Engineer: What is the target?

Analyst: It is a ChsH2 rubredoxin-like zinc ribbon domain-containing protein from Hyphomicrobiales, possibly just one domain of it. The site spans several strands and their neighbouring loops, mixing nonpolar and polar side chains.

Engineer: The target sequence is: MTPGIPLSRCTGCGTGFFPHRLICPRCGEASWQTDRVEAGVVEQMTTVRYAAGRDRWEPRYIACVRTSEGQVINAGLEEPLPEQTAVRLFDRDGCPIARRALG

Our first baseline, a 93-residue minibinder, is: HNYLERNRKILILLISIIIKMPIESEDYIYELADFFLKFVYKQGLDLDDEYDLIYVIQNIIIPAKIVFEIYDIDEDFIIKSSIEEAKEFKKNN

Predicted structure:
């Protein structure tokens, strides 16, 4: 896993998105730059109790994370985390992963 | 119009297509649909706008590969199929 996730930031208005959007919904531009964000706060999470195609499944976890730059993204969790938990963000094969921040 | 309930139904449809949840897991589908419904709300997304719909579909696909371990997703095909199914749902509702 790589520290940080790549936000696509619209060069016209500065709004960031993940994953990349074709056209900025705020200003209508299609010009982007990549900013890496490494921190956020869990705003909600849910347990995913089913994985397709498995005879045997184990709970998985997904969260909405508000990044330190204010954008809301979806990230996988390796364990359930309460709302308002501070997290570090990692990129795992294109999927954001969040871990409890140390300290 | 009840956009909240309509959006929830669209999300359930998208989840069933993309994640292939069986019908008997209805409670699990509702939990996940509510999660994405809150995401849609927090982002101010309009599921009647095709660009916003694509963005929501991508936000379901990307974690599905890692969290749900769906390894053979043809992303372009799934996006196109999901858009068509959502369009058909909207015509009837």

How does it sit?

Analyst: Mainly through helices 2 and 3, with help from loops. All structures and binding effects here are computed predictions, not experimental measurements.

Engineer: What happens with P to L at position 22 and I to D at position 66?

Analyst: The predicted effect is strongly negative. In the baseline, binder loop residue P22 touches target Y50, and I66 in helix 3 lies against target R92 and C95. Aspartate may suit that contact poorly, but the variant cannot be placed reliably, so the cause is uncertain.

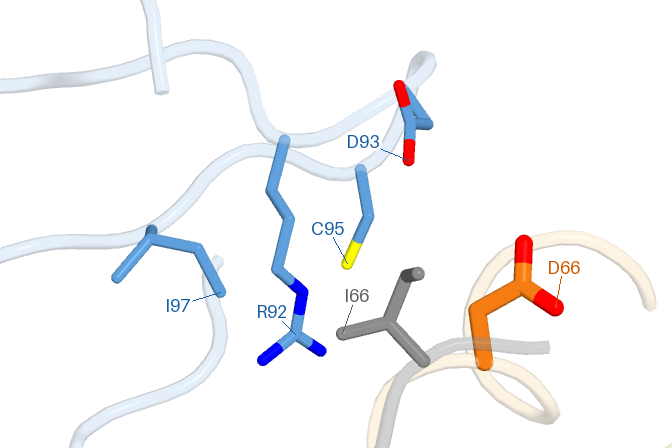
I to D at position 66 near target R92, D93, C95 and I97, with the old side chain gray, the new one orange and target residues blue. Here and below, any dashes link polar atoms that lie close in one sampled model; the text counts only contacts that most of the models share.

Engineer: And L to R at position 32 with K to L at position 38?

Analyst: This variant is expected to be a weaker binder. Both helix 2 positions keep their partners, target V48 and Q44 respectively, while binder F39 loses target C64. A charge beside nonpolar valine, or leucine beside polar glutamine, could be responsible.

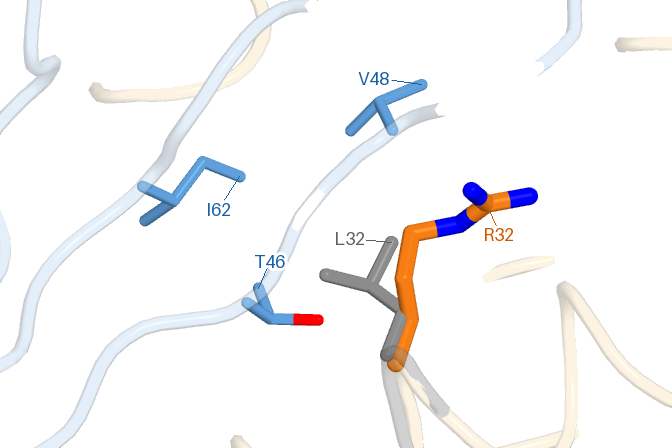
L to R at position 32, with target T46, V48 and I62.

Engineer: What about M to F at position 21 and F to I at position 35?

Analyst: It is predicted to bind far more weakly. Originally, the binder's loop residue M21 touches target Y50, while F35 in helix 2 nestles among target Q44, M45, T46, I62, A63, C64 and N74. Branched isoleucine may fit there badly, though no dependable binding arrangement emerges to inspect.

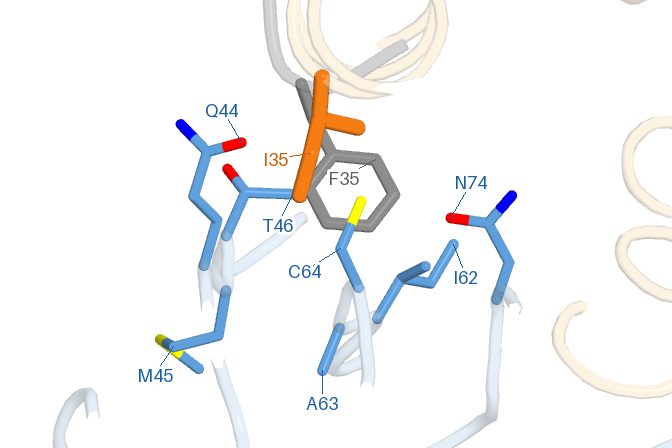
F to I at position 35, amid target Q44, M45, T46, I62, A63, C64 and N74.

Engineer: Next is P to I at position 22 with E to Q at position 69.

Analyst: These loop replacements are expected to reduce affinity. Neutral glutamine gives up the salt bridge to target R60, and binder positions 21 and 22 both lose target Y50. Those losses apparently outweigh new helix 3 contacts with target V48, C95 and I97.

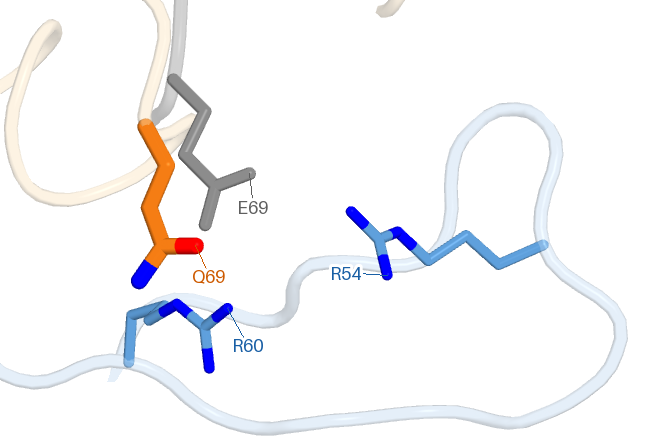
E to Q at position 69, beside target R54 and R60.

Engineer: How about F to G at position 35 and I to V at position 66?

Analyst: A much weaker binder is expected. Glycine removes the ring facing the target's strands and tends to destabilize helices, while valine shortens the side chain that reached target R92 and C95. Glycine is the likelier cause, but the modelled complex is too uncertain to tell.

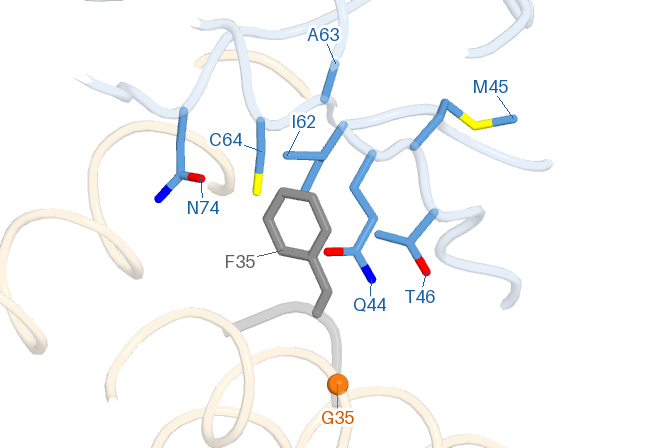
F to G at position 35, facing target Q44, M45, T46, I62, A63, C64 and N74.

Engineer: Suppose we take F to R at position 35 and V to L at position 67.

Analyst: The predicted effect is sharply negative, and no reliable placement results. Long, charged arginine may not fit the ring's place near target I62 and C64. Leucine might also disturb helix 3, where binder V67 touches target R60 and shares a backbone hydrogen bond with it.

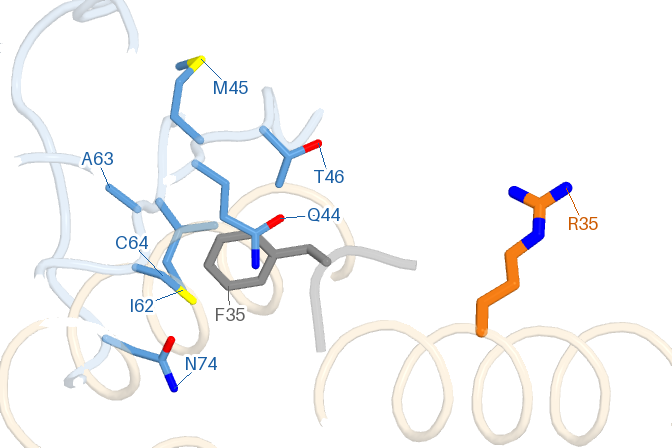
F to R at position 35, overlaid on the baseline pose, with target Q44, M45, T46, I62, A63, C64 and N74.

Engineer: What do F to H at position 36 and F to Y at position 68 do?

Analyst: Predicted affinity is about unchanged, so the baseline stays. Position 36 in helix 2 only grazes the target with either ring, and tyrosine in helix 3 preserves the contact with target V48. Elsewhere, binder F39 gains target I73, while binder N59 loses its hydrogen bond to target N74.

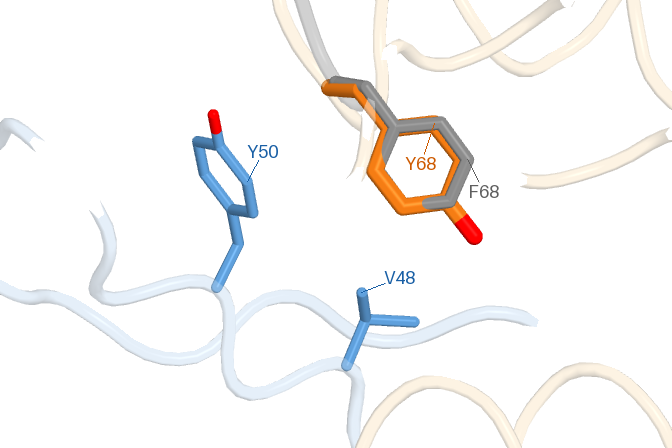
F to Y at position 68, near target V48 and Y50.

Engineer: And F to Q at position 35 with Y to Q at position 55?

Analyst: That variant is predicted to bind much more weakly. In helix 3, binder Y55 normally covers target F17, F18, P19 and R21 and hydrogen-bonds to the F18 backbone. Losing two well-connected rings plausibly explains why no convincing complex appears.

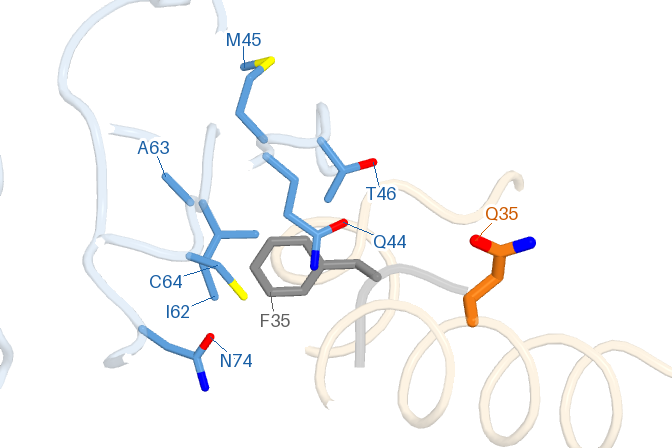
F to Q at position 35, superimposed on the baseline pose, with target Q44, M45, T46, I62, A63, C64 and N74.

Engineer: What about Y to I at position 55 and I to H at position 62?

Analyst: The pair is expected to reduce affinity. Isoleucine at 55 retains only target R21, lacking tyrosine's reach and hydroxyl. Histidine, also in helix 3, keeps target F18 and P19 but loses C95. Hydrogen bonds to target N74 and R60 also disappear, and new helix 2 contacts apparently cannot compensate.

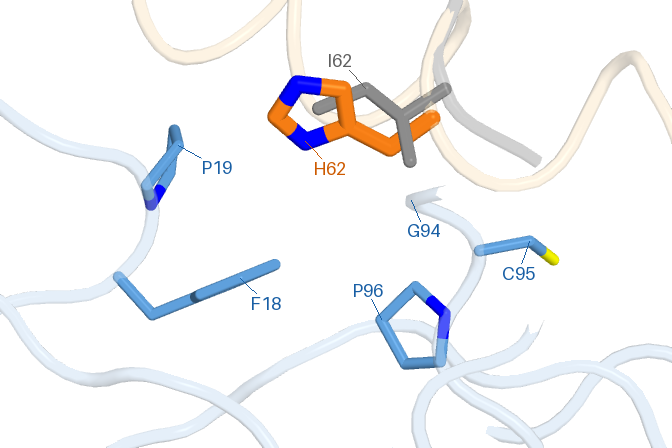
I to H at position 62, with target F18, P19, G94, C95 and P96.

Engineer: Now consider I to K at position 19 and Y to K at position 28.

Analyst: Here the predicted effect is strongly negative. Loop position 19 has no lasting target contact either way. In helix 2, tyrosine rested against target R49, whereas lysine only brushes it, perhaps because both are positive. Like charges also meet elsewhere: binder K42 nears target R66, and binder E69 nears target E58.

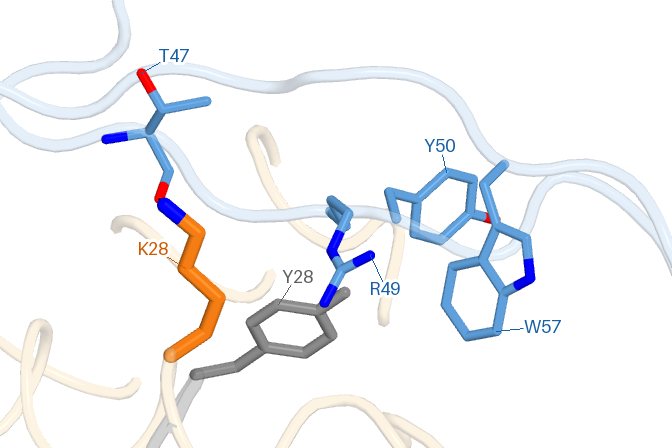
Y to K at position 28, near target T47, R49, Y50 and W57.

Engineer: How do F to L at position 35 and I to A at position 66 fare?

Analyst: The predicted effect is neutral, leaving the baseline in place. Leucine keeps most of the ring's neighbours, though it loses target N74 and the backbone hydrogen bond to target Q44. Alanine still touches target C95 and gains a backbone hydrogen bond with target R92. Position 35 seems able to manage without a ring.

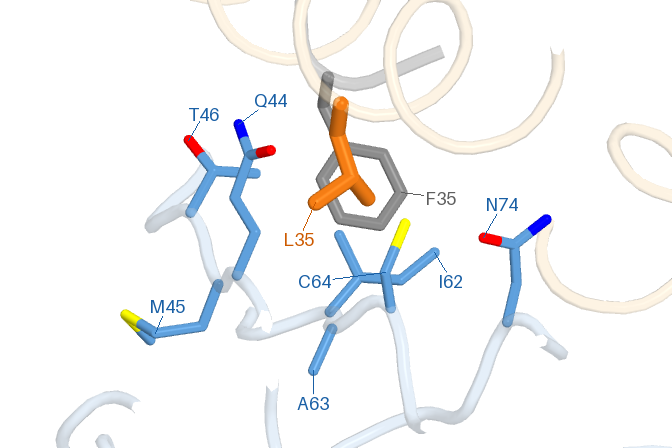
F to L at position 35, among target Q44, M45, T46, I62, A63, C64 and N74.

Engineer: And K to L at position 38 with F to L at position 39?

Analyst: This is expected to be a far weaker binder. Position 38 still meets target Q44, but its helix 2 neighbour at 39 keeps only target C64, losing V72 and N74. The binder shifts, breaking the salt bridge from its D52 to target R21. The broad ring at 39 may help hold it in place.

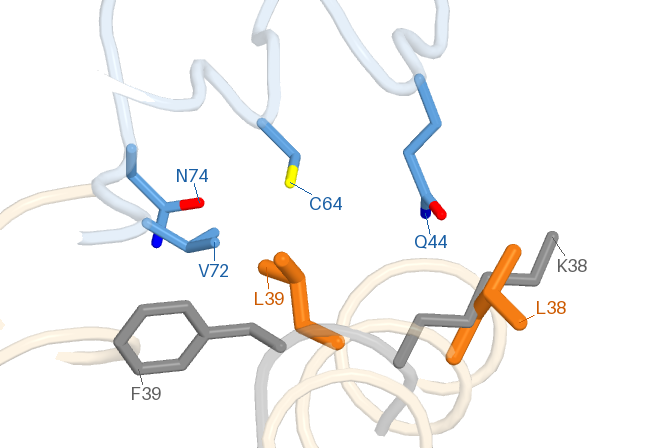
F to L at position 39 and K to L at position 38, with target Q44, C64, V72 and N74.

Engineer: What of F to M at position 39 and D to F at position 52?

Analyst: Much weaker binding is predicted. Methionine likewise retains only target C64, and phenylalanine in helix 3 forfeits the salt bridge to target R21. The binder shifts again, and its Y55 loses target F18. This fits a need for the ring at 39, though neither variant isolates it.

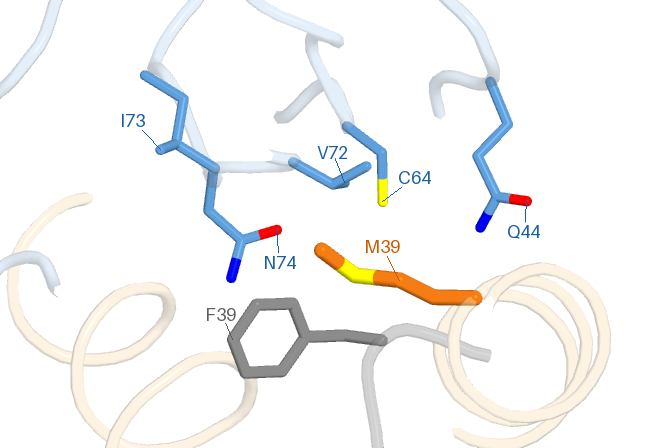
F to M at position 39, with target Q44, C64, V72, I73 and N74.

Engineer: Then there is Q to K at position 43 with I to M at position 62.

Analyst: Expected affinity is essentially the same, so neither is kept. In helix 2, glutamine only skimmed target V72, whereas lysine contacts target V72 and F17 and hydrogen-bonds to the target's G16 backbone. Methionine adds target N74 and P96, while binder Q58 loses target P19. The contacts do not explain the lack of gain.

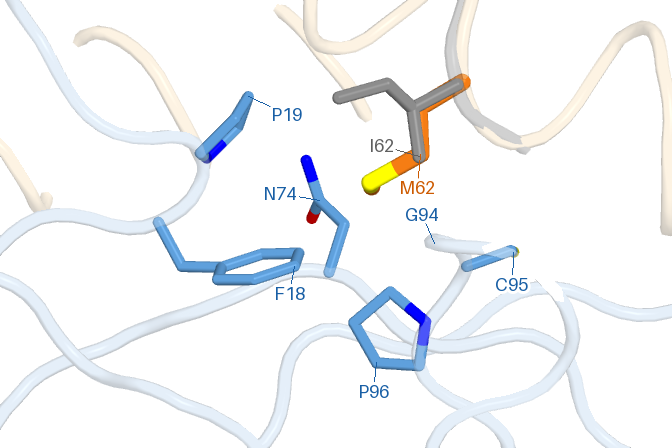
I to M at position 62, with target F18, P19, N74, G94, C95 and P96.

Engineer: What about D to K at position 27 and F to H at position 35?

Analyst: The variant is predicted to bind more tightly and becomes the baseline. Position 27 in helix 2 stays clear of the target. Histidine keeps most of phenylalanine's contacts and adds hydrogen bonds to target Q44 and N74, although binder F39 loses N74. A compact polar ring plausibly suits this partly polar patch, but the charge reversal at 27 could contribute.

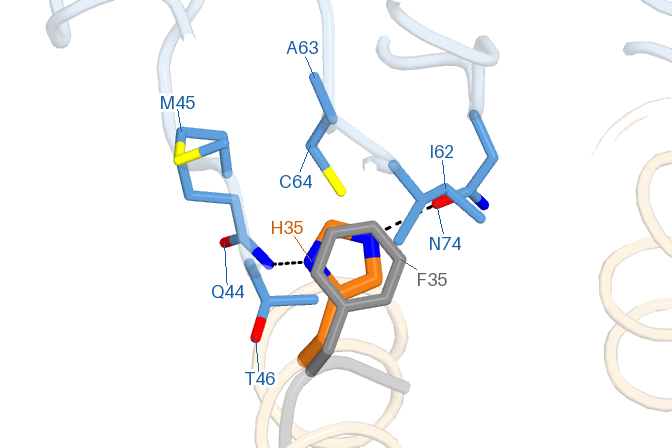
F to H at position 35, surrounded by target Q44, M45, T46, I62, A63, C64 and N74.

Engineer: And D to Q at position 52 with Y to K at position 71?

Analyst: These are expected to enhance affinity, and both join the baseline. By now, binder D52 merely grazes target P25, and the longer, neutral glutamine settles against it. Loop position 71 makes no consistent target contact before or after. Binder Y55 also gains target P25 and F39 regains target N74, though binder I62 loses target F18. Neither replacement can take sole credit.

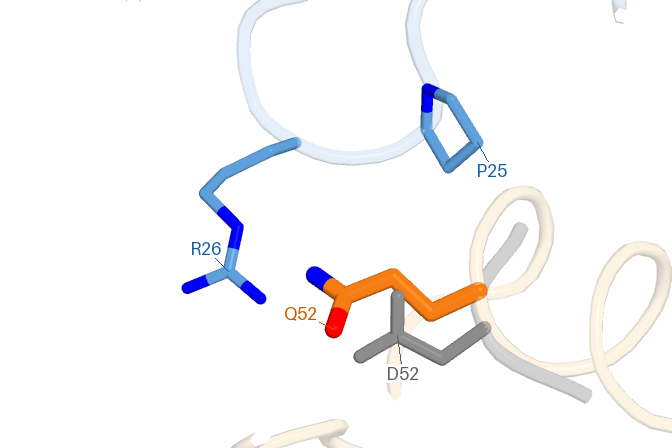
D to Q at position 52, beside target P25 and R26.

Engineer: Which design is best overall?

Analyst: The one carrying K27, H35, Q52 and K71. It has a confidently modelled interface and is predicted to bind more tightly than the start. Its sequence is: HNYLERNRKILILLISIIIKMPIESEKYIYELADHFLKFVYKQGLDLDDEYQLIYVIQNIIIPAKIVFEIKDIDEDFIIKSSIEEAKEFKKNN

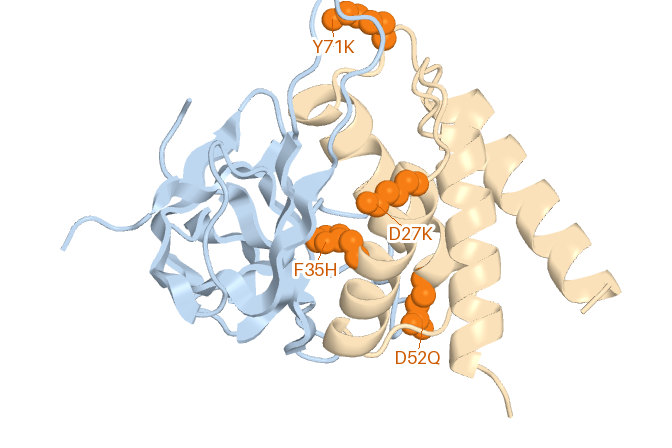
The final complex, with the target pale blue, the binder pale orange and side chains that differ from the start as orange spheres.

Engineer: So what does this target want from a binder?

Analyst: In helix 2, the predictions favor histidine at 35, hydrogen-bonding to target Q44, T46 and N74, and phenylalanine at 39 across target C64, V72 and N74. In helix 3, they favor tyrosine at 55 against target F17, F18 and R21, glutamine at 52 against target P25, and a nonpolar residue at 62 near target P19 and C95. Around these, they favor keeping binder L32 against target V48, Y28 near target Y50, and salt bridges from binder K42 to target E43 and binder E69 to target R54 and R60.

Since every replacement comes paired, the cautions are inferences. The predictions argue against glycine, isoleucine, arginine or glutamine at 35, losing the rings at 39 or 55, positive charges at 28 or 32, leucine at 38, aspartate at 66, and removing the negative charge at 69.